# Reshaping a helical minibinder on a Porphyromonas phosphopantetheinyl transferase

The surface covered by the binder was a patch of loops and strands, rich in phenylalanine and proline and edged with charged side chains. It belonged to a 4'-phosphopantetheinyl transferase superfamily protein from Porphyromonas. All structures and outcomes here were computed, so every effect on binding is a prediction rather than a measurement.

Target sequence: MFPRPRDDRGRVKAYTLLITQLGKGVTRRAAEEKAEQRLFGGALIHDSSGKPLLDRSPFLAVSISHSHHWLTALIVPFGIPAGIDIEEKALQAERTLERYSTETERKLLIRDGLSPLHLWTAKEALYKAFSKDLSKGVNQIIFEGVDKFAVHLDDGKTEYQLIEWIEWQGALIAHNIVVGKLKIEEV

Starting binder: MSEEEKKEKEELEELVEELKAFKEELKIVEEAMKTMSDKRKIRTAKQSIKFIENTIKKHEDKGVSPELIKEFKELLERQKKKLEEVEKEQ

The 90-residue binder met the target through its first two helices and the loop between them. Each candidate was made from the running best, initially the starting design, and compared with it. Mutated positions always belong to the binder.

## 1. M36->A

M36, in the loop between the helices, rested against target G79. With alanine there, the candidate ranked lower. It could not be placed on the target with confidence. A methyl group was probably too short to cover the backbone that methionine had reached.

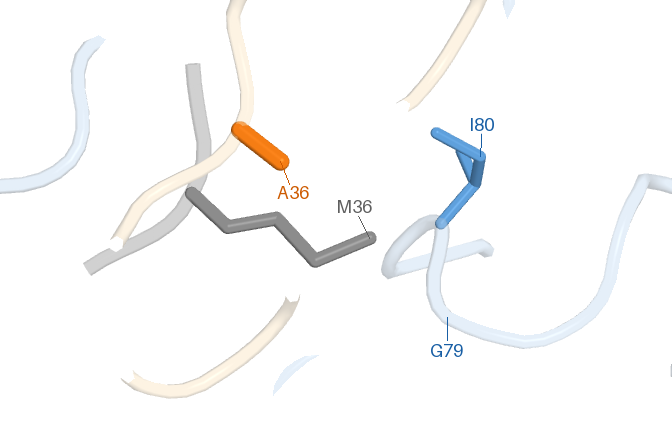
M36->A beside target G79 and I80, with the old side chain gray, the new one orange and target residues blue. The close-ups each come from a single predicted structure, whose polar contacts are dashed; only those that persist from model to model count as bonds in the text.

## 2. R40->K

R40, in helix 2, lay against target P81 and formed a salt bridge with target E159. Predicted affinity fell, and no reliable binding pose emerged. Lysine kept the charge, so arginine's longer reach and flat guanidinium group may have mattered.

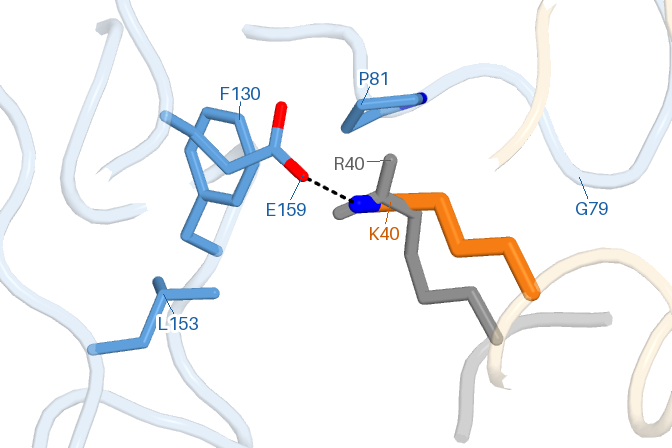
R40->K near target G79, P81 and E159.

## 3. R43->Y/F51->W

In helix 2, R43 paired with target D133 while pressing against the like-charged target K132, and F51 contacted target P58, F59 and F78. The candidate ranked far lower. Its position on the target was uncertain. Tyrosine gave up a salt bridge and tryptophan may have crowded the nonpolar patch, but the two effects could not be separated.

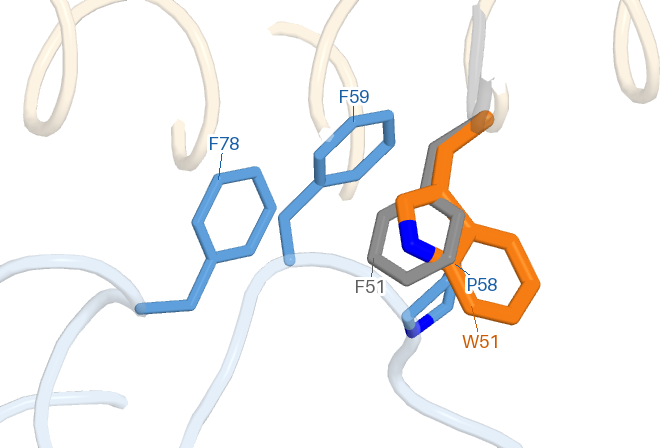
F51->W with target P58, F59 and F78, the variant laid onto the earlier design's pose.

## 4. E25->R

E25, in helix 1, leaned on target F59 and L60. Arginine lowered the predicted affinity and left no dependable pose. A long, positive side chain may have been a poor match for a site close to several target arginines.

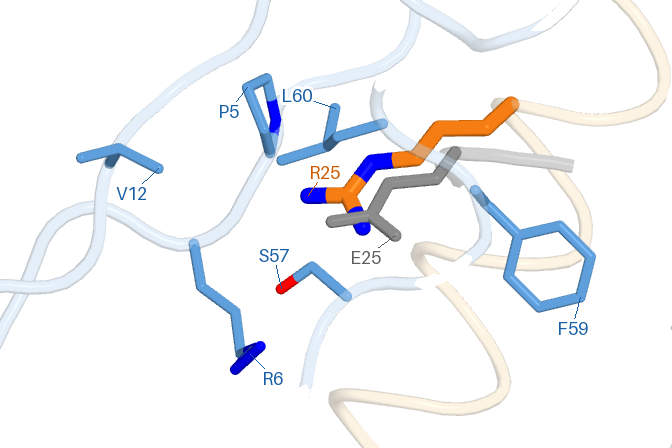
E25->R among target R6, S57, F59 and L60.

## 5. E25->G

This mutation removed the same glutamate side chain from target F59 and L60 altogether. The ranking was essentially unchanged. G25 only grazed F59, and the binder shifted, with M36 gaining target I80 and I28 losing target Y15. The glutamate seemed dispensable, suggesting that arginine's penalty had come from what it added.

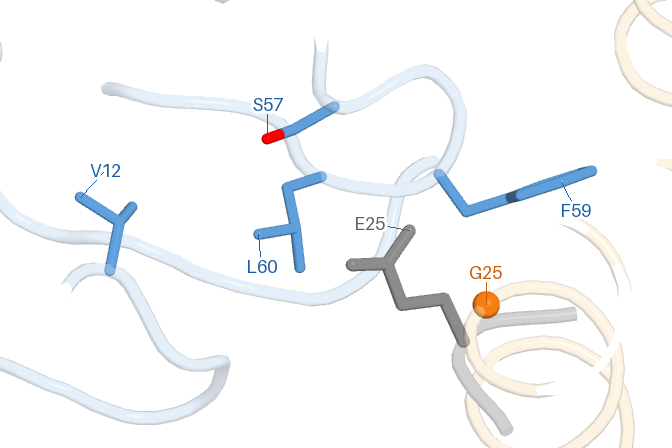
E25->G beside target S57, F59 and L60.

## 6. M36->K

Lysine replaced the loop methionine that sat on target G79. Predicted affinity fell sharply, and the model found no convincing placement. Lysine is about as long as methionine, but its charged tip is costly to shield from water. Together with the alanine result, this suggested a need for both reach and nonpolar character.

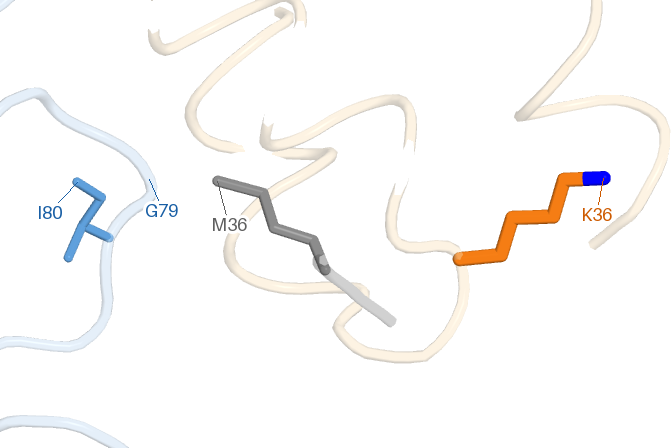
M36->K near target G79 and I80, the variant laid onto the earlier design's pose.

## 7. K39->Q

K39, in helix 2, only brushed target K132 and D133. The glutamine candidate ranked higher and became the running best.

Q39 made just a glancing contact with target K157. Elsewhere, binder A21 gained target R11, I28 gained target A14 and V29 gained target F59, while R43 no longer sat close to the like charge of target K132. Removing a positive charge near that lysine may have eased repulsion and let the helices settle.

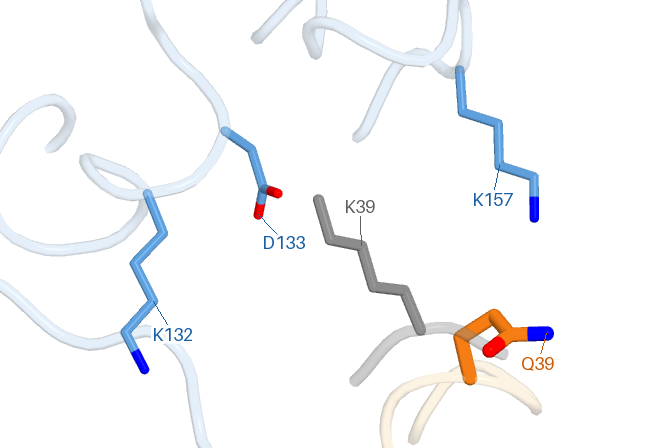
K39->Q near target K132, D133 and K157.

## 8. E18->K

In the running best, E18 of helix 1 lightly touched target R11. Reversing its charge sent the candidate far lower in the ranking.

K18 held no lasting target contact, and the binder moved. A21, F22 and E25 lost target R11, P58 and L60, respectively, while E25, L26 and S37 picked up target P77, F78 and K157. Repulsion from the arginine-rich edge of the site plausibly displaced helix 1.

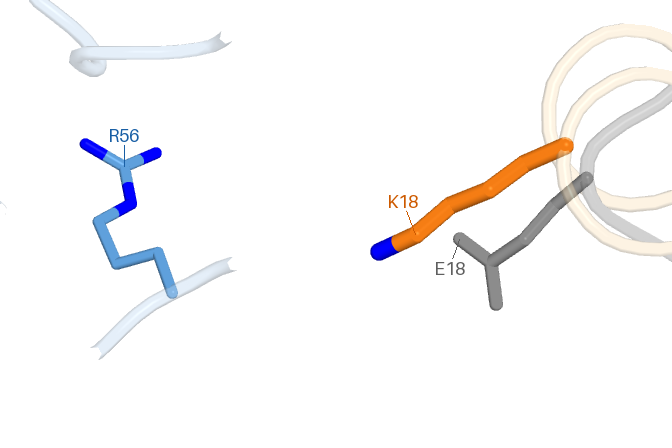
E18->K near target R56, the old binder laid onto the new pose.

## 9. E25->R

Arginine was tried again, now alongside Q39. In this background E25 hydrogen-bonded to target S57 and lay against target S57, F59 and L60. Predicted affinity dropped steeply, with no trustworthy pose. Since glycine had been tolerated earlier, added bulk or positive charge seemed a likelier cause than the lost hydrogen bond alone.

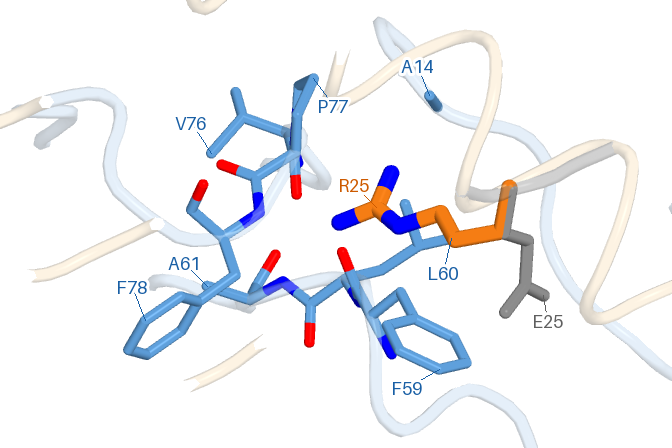
E25->R near target F59, L60, P77 and F78, the variant laid onto the earlier design's pose.

## 10. A21->D

A21, in helix 1, sat against target R11. Predicted affinity held about level, and the mutation was not kept. D21 did form salt bridges with target R9 and R11. Such pairs at an exposed rim may only repay the cost of displacing water, and aspartate is also less suited to a helix than alanine.

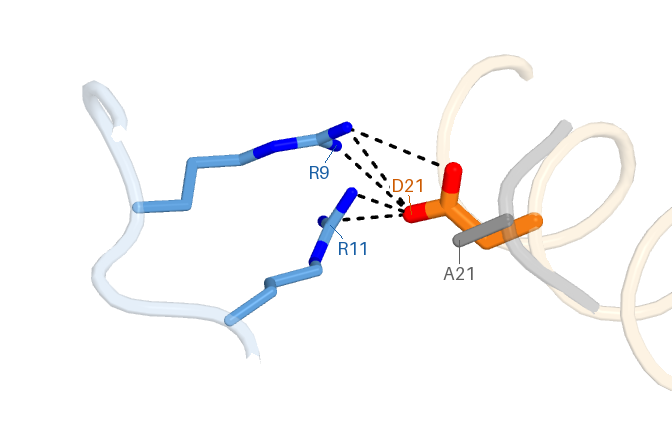
A21->D with target R9 and R11.

## 11. E14->R

E14, earlier in helix 1, had no persistent contact with the target. The candidate ranked about the same, so the running best stayed. R14 found no steady partner either, and probably remained solvated enough for the charge reversal to matter little.

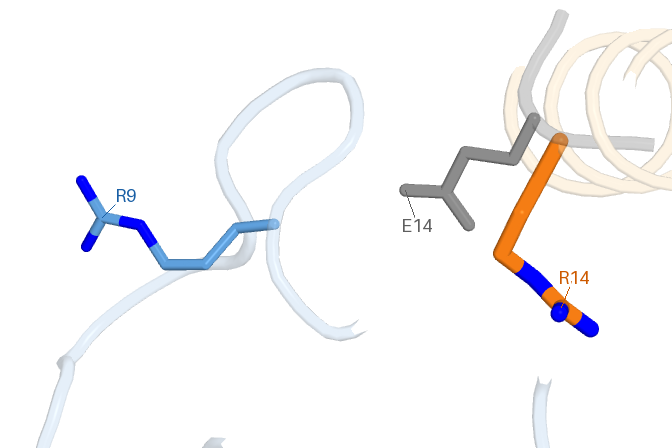
E14->R near target R9.

## 12. F51->I

In the running best, F51 of helix 2 lay on target P58 and F59. Predicted affinity rose greatly with isoleucine, and this candidate became the running best, retaining Q39.

I51 kept both contacts and also reached target F78, as did binder V29. A compact, branched side chain probably nested between the target's rings better than another rigid ring did. That reading also fitted the earlier tryptophan result, although it had involved a second mutation.

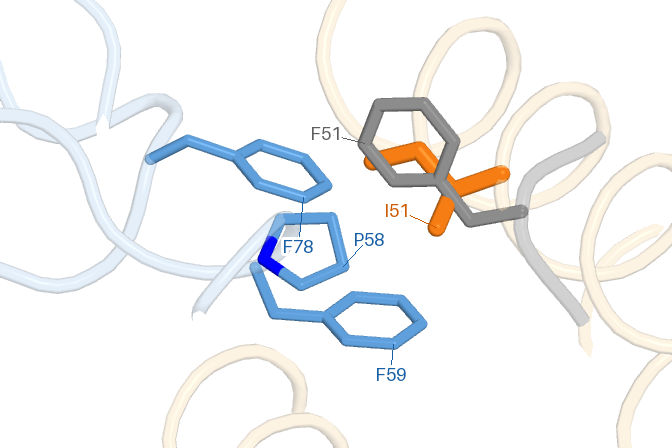
F51->I against target P58, F59 and F78.

## 13. E14->D/E25->D

Both helix 1 glutamates were shortened by one carbon. E14 had been skimming target R9, while E25 hydrogen-bonded to target S57 and contacted target S57, F59 and L60. The pair ranked higher and was carried forward with Q39 and I51.

D14 formed a salt bridge with target R6, and D25 retained only L60. The new ion pair may have helped, or the shorter side chain at 25 may have fitted more easily. Neither mutation was tested alone.

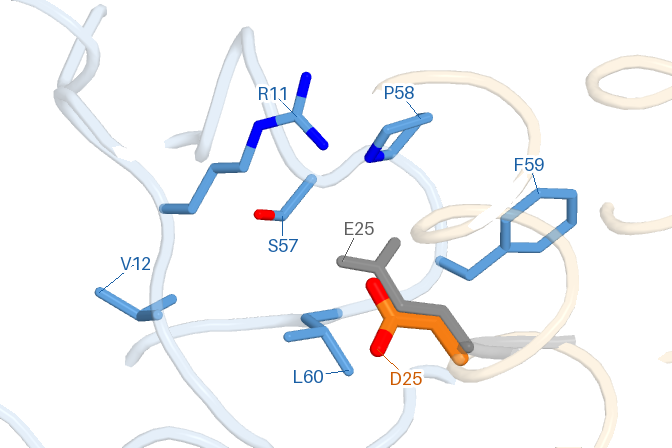
E25->D near target R11, S57, F59 and L60.

## 14. V29->N/R40->N

V29, in helix 1, contacted target F59 and P77. R40 covered target G79 and P81 and paired with target E159. The double asparagine candidate ranked far lower.

N29 kept P77 and hydrogen-bonded to the backbone of target F78, while N40 bonded to the backbone of G79. The F59 and P81 contacts and the salt bridge were gone, and binder I28 lost P77. The new hydrogen bonds apparently could not make up for these losses, though each mutation's share was unknown.

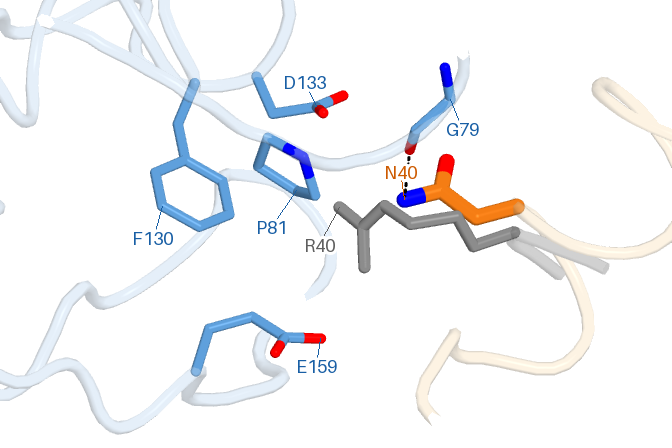
R40->N near target G79, P81 and E159.

## 15. F22->L/M36->R

F22, in helix 1, rested on target P58 and F59, and M36 on target G79 and I80. A large fall in predicted affinity followed.

L22 kept both partners, but R36 touched only I80. Binder R40 also lost G79, while D25 gained target F59 and a salt bridge with target R11. The earlier lysine result cast suspicion on a positive charge at 36, although the smaller leucine could also have contributed.

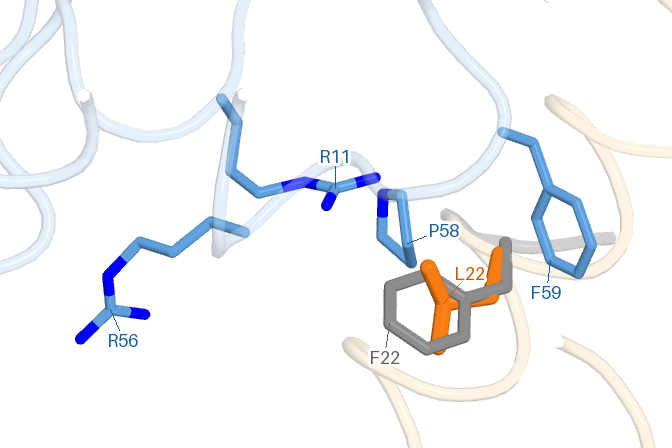
F22->L with target R11, R56, P58 and F59.

## 16. Q47->V

Q47, in helix 2, lay against target F78. With valine, the candidate ranked lower.

V47 still touched F78. Binder D25 gained target F59, and R40 gained a salt bridge with target D133 but lost target G79. These contacts did not clearly explain the outcome, though valine's shorter reach and weaker helix preference may have played a part.

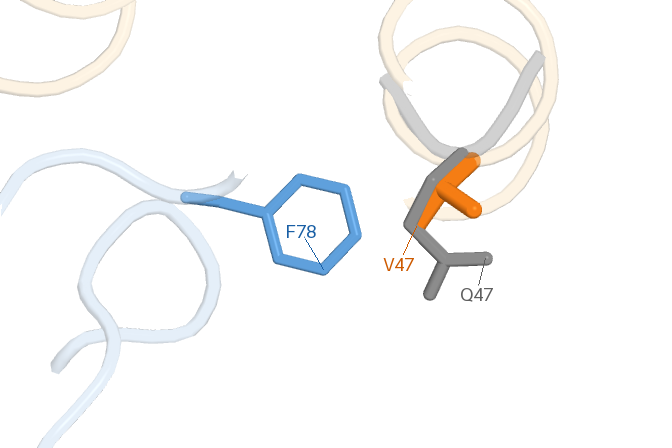
Q47->V against target F78.

## The overall best design

Candidate 13 was the overall best, carrying E14->D/E25->D/K39->Q/F51->I. It ranked far higher than the starting design, and its interface was predicted with confidence.

Final binder: MSEEEKKEKEELEDLVEELKAFKEDLKIVEEAMKTMSDQRKIRTAKQSIKIIENTIKKHEDKGVSPELIKEFKELLERQKKKLEEVEKEQ

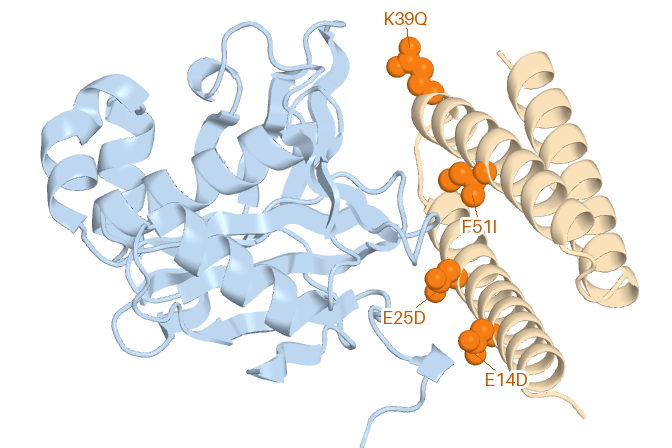
The final complex, with the target pale blue, the binder pale orange and the side chains that differ from the start as orange spheres.

## What this target wants from a binder

The predictions favored a nonpolar center over target P58, F59, P77 and F78. Binder F22, L26, I28, V29, A32, I51 and I52 supplied it, with T44 and Q47 also covering F78. The clearest gain came from compact isoleucine in place of phenylalanine at 51, whereas valine at 47 showed that greater hydrophobicity was not always rewarded.

Next to this center, the models preferred methionine at 36, over target G79 and I80, and arginine at 40, spanning target P81 and E159. Binder R43 paired with target D133, and neutral glutamine was favored over lysine at 39.

Along helix 1, acidic side chains suited the target's arginines: in the final model, D14 paired with target R6 and E18 with target R56. Position 14 nevertheless tolerated arginine, and extra salt bridges from 21 brought no predicted gain. Position 25 accepted glycine or an acidic residue.

The predictions argued against positive charge at 18, 25 and 36, against alanine at 36 or lysine at 40, and against trading the side-chain contacts of 29 and 40 together for backbone hydrogen bonds.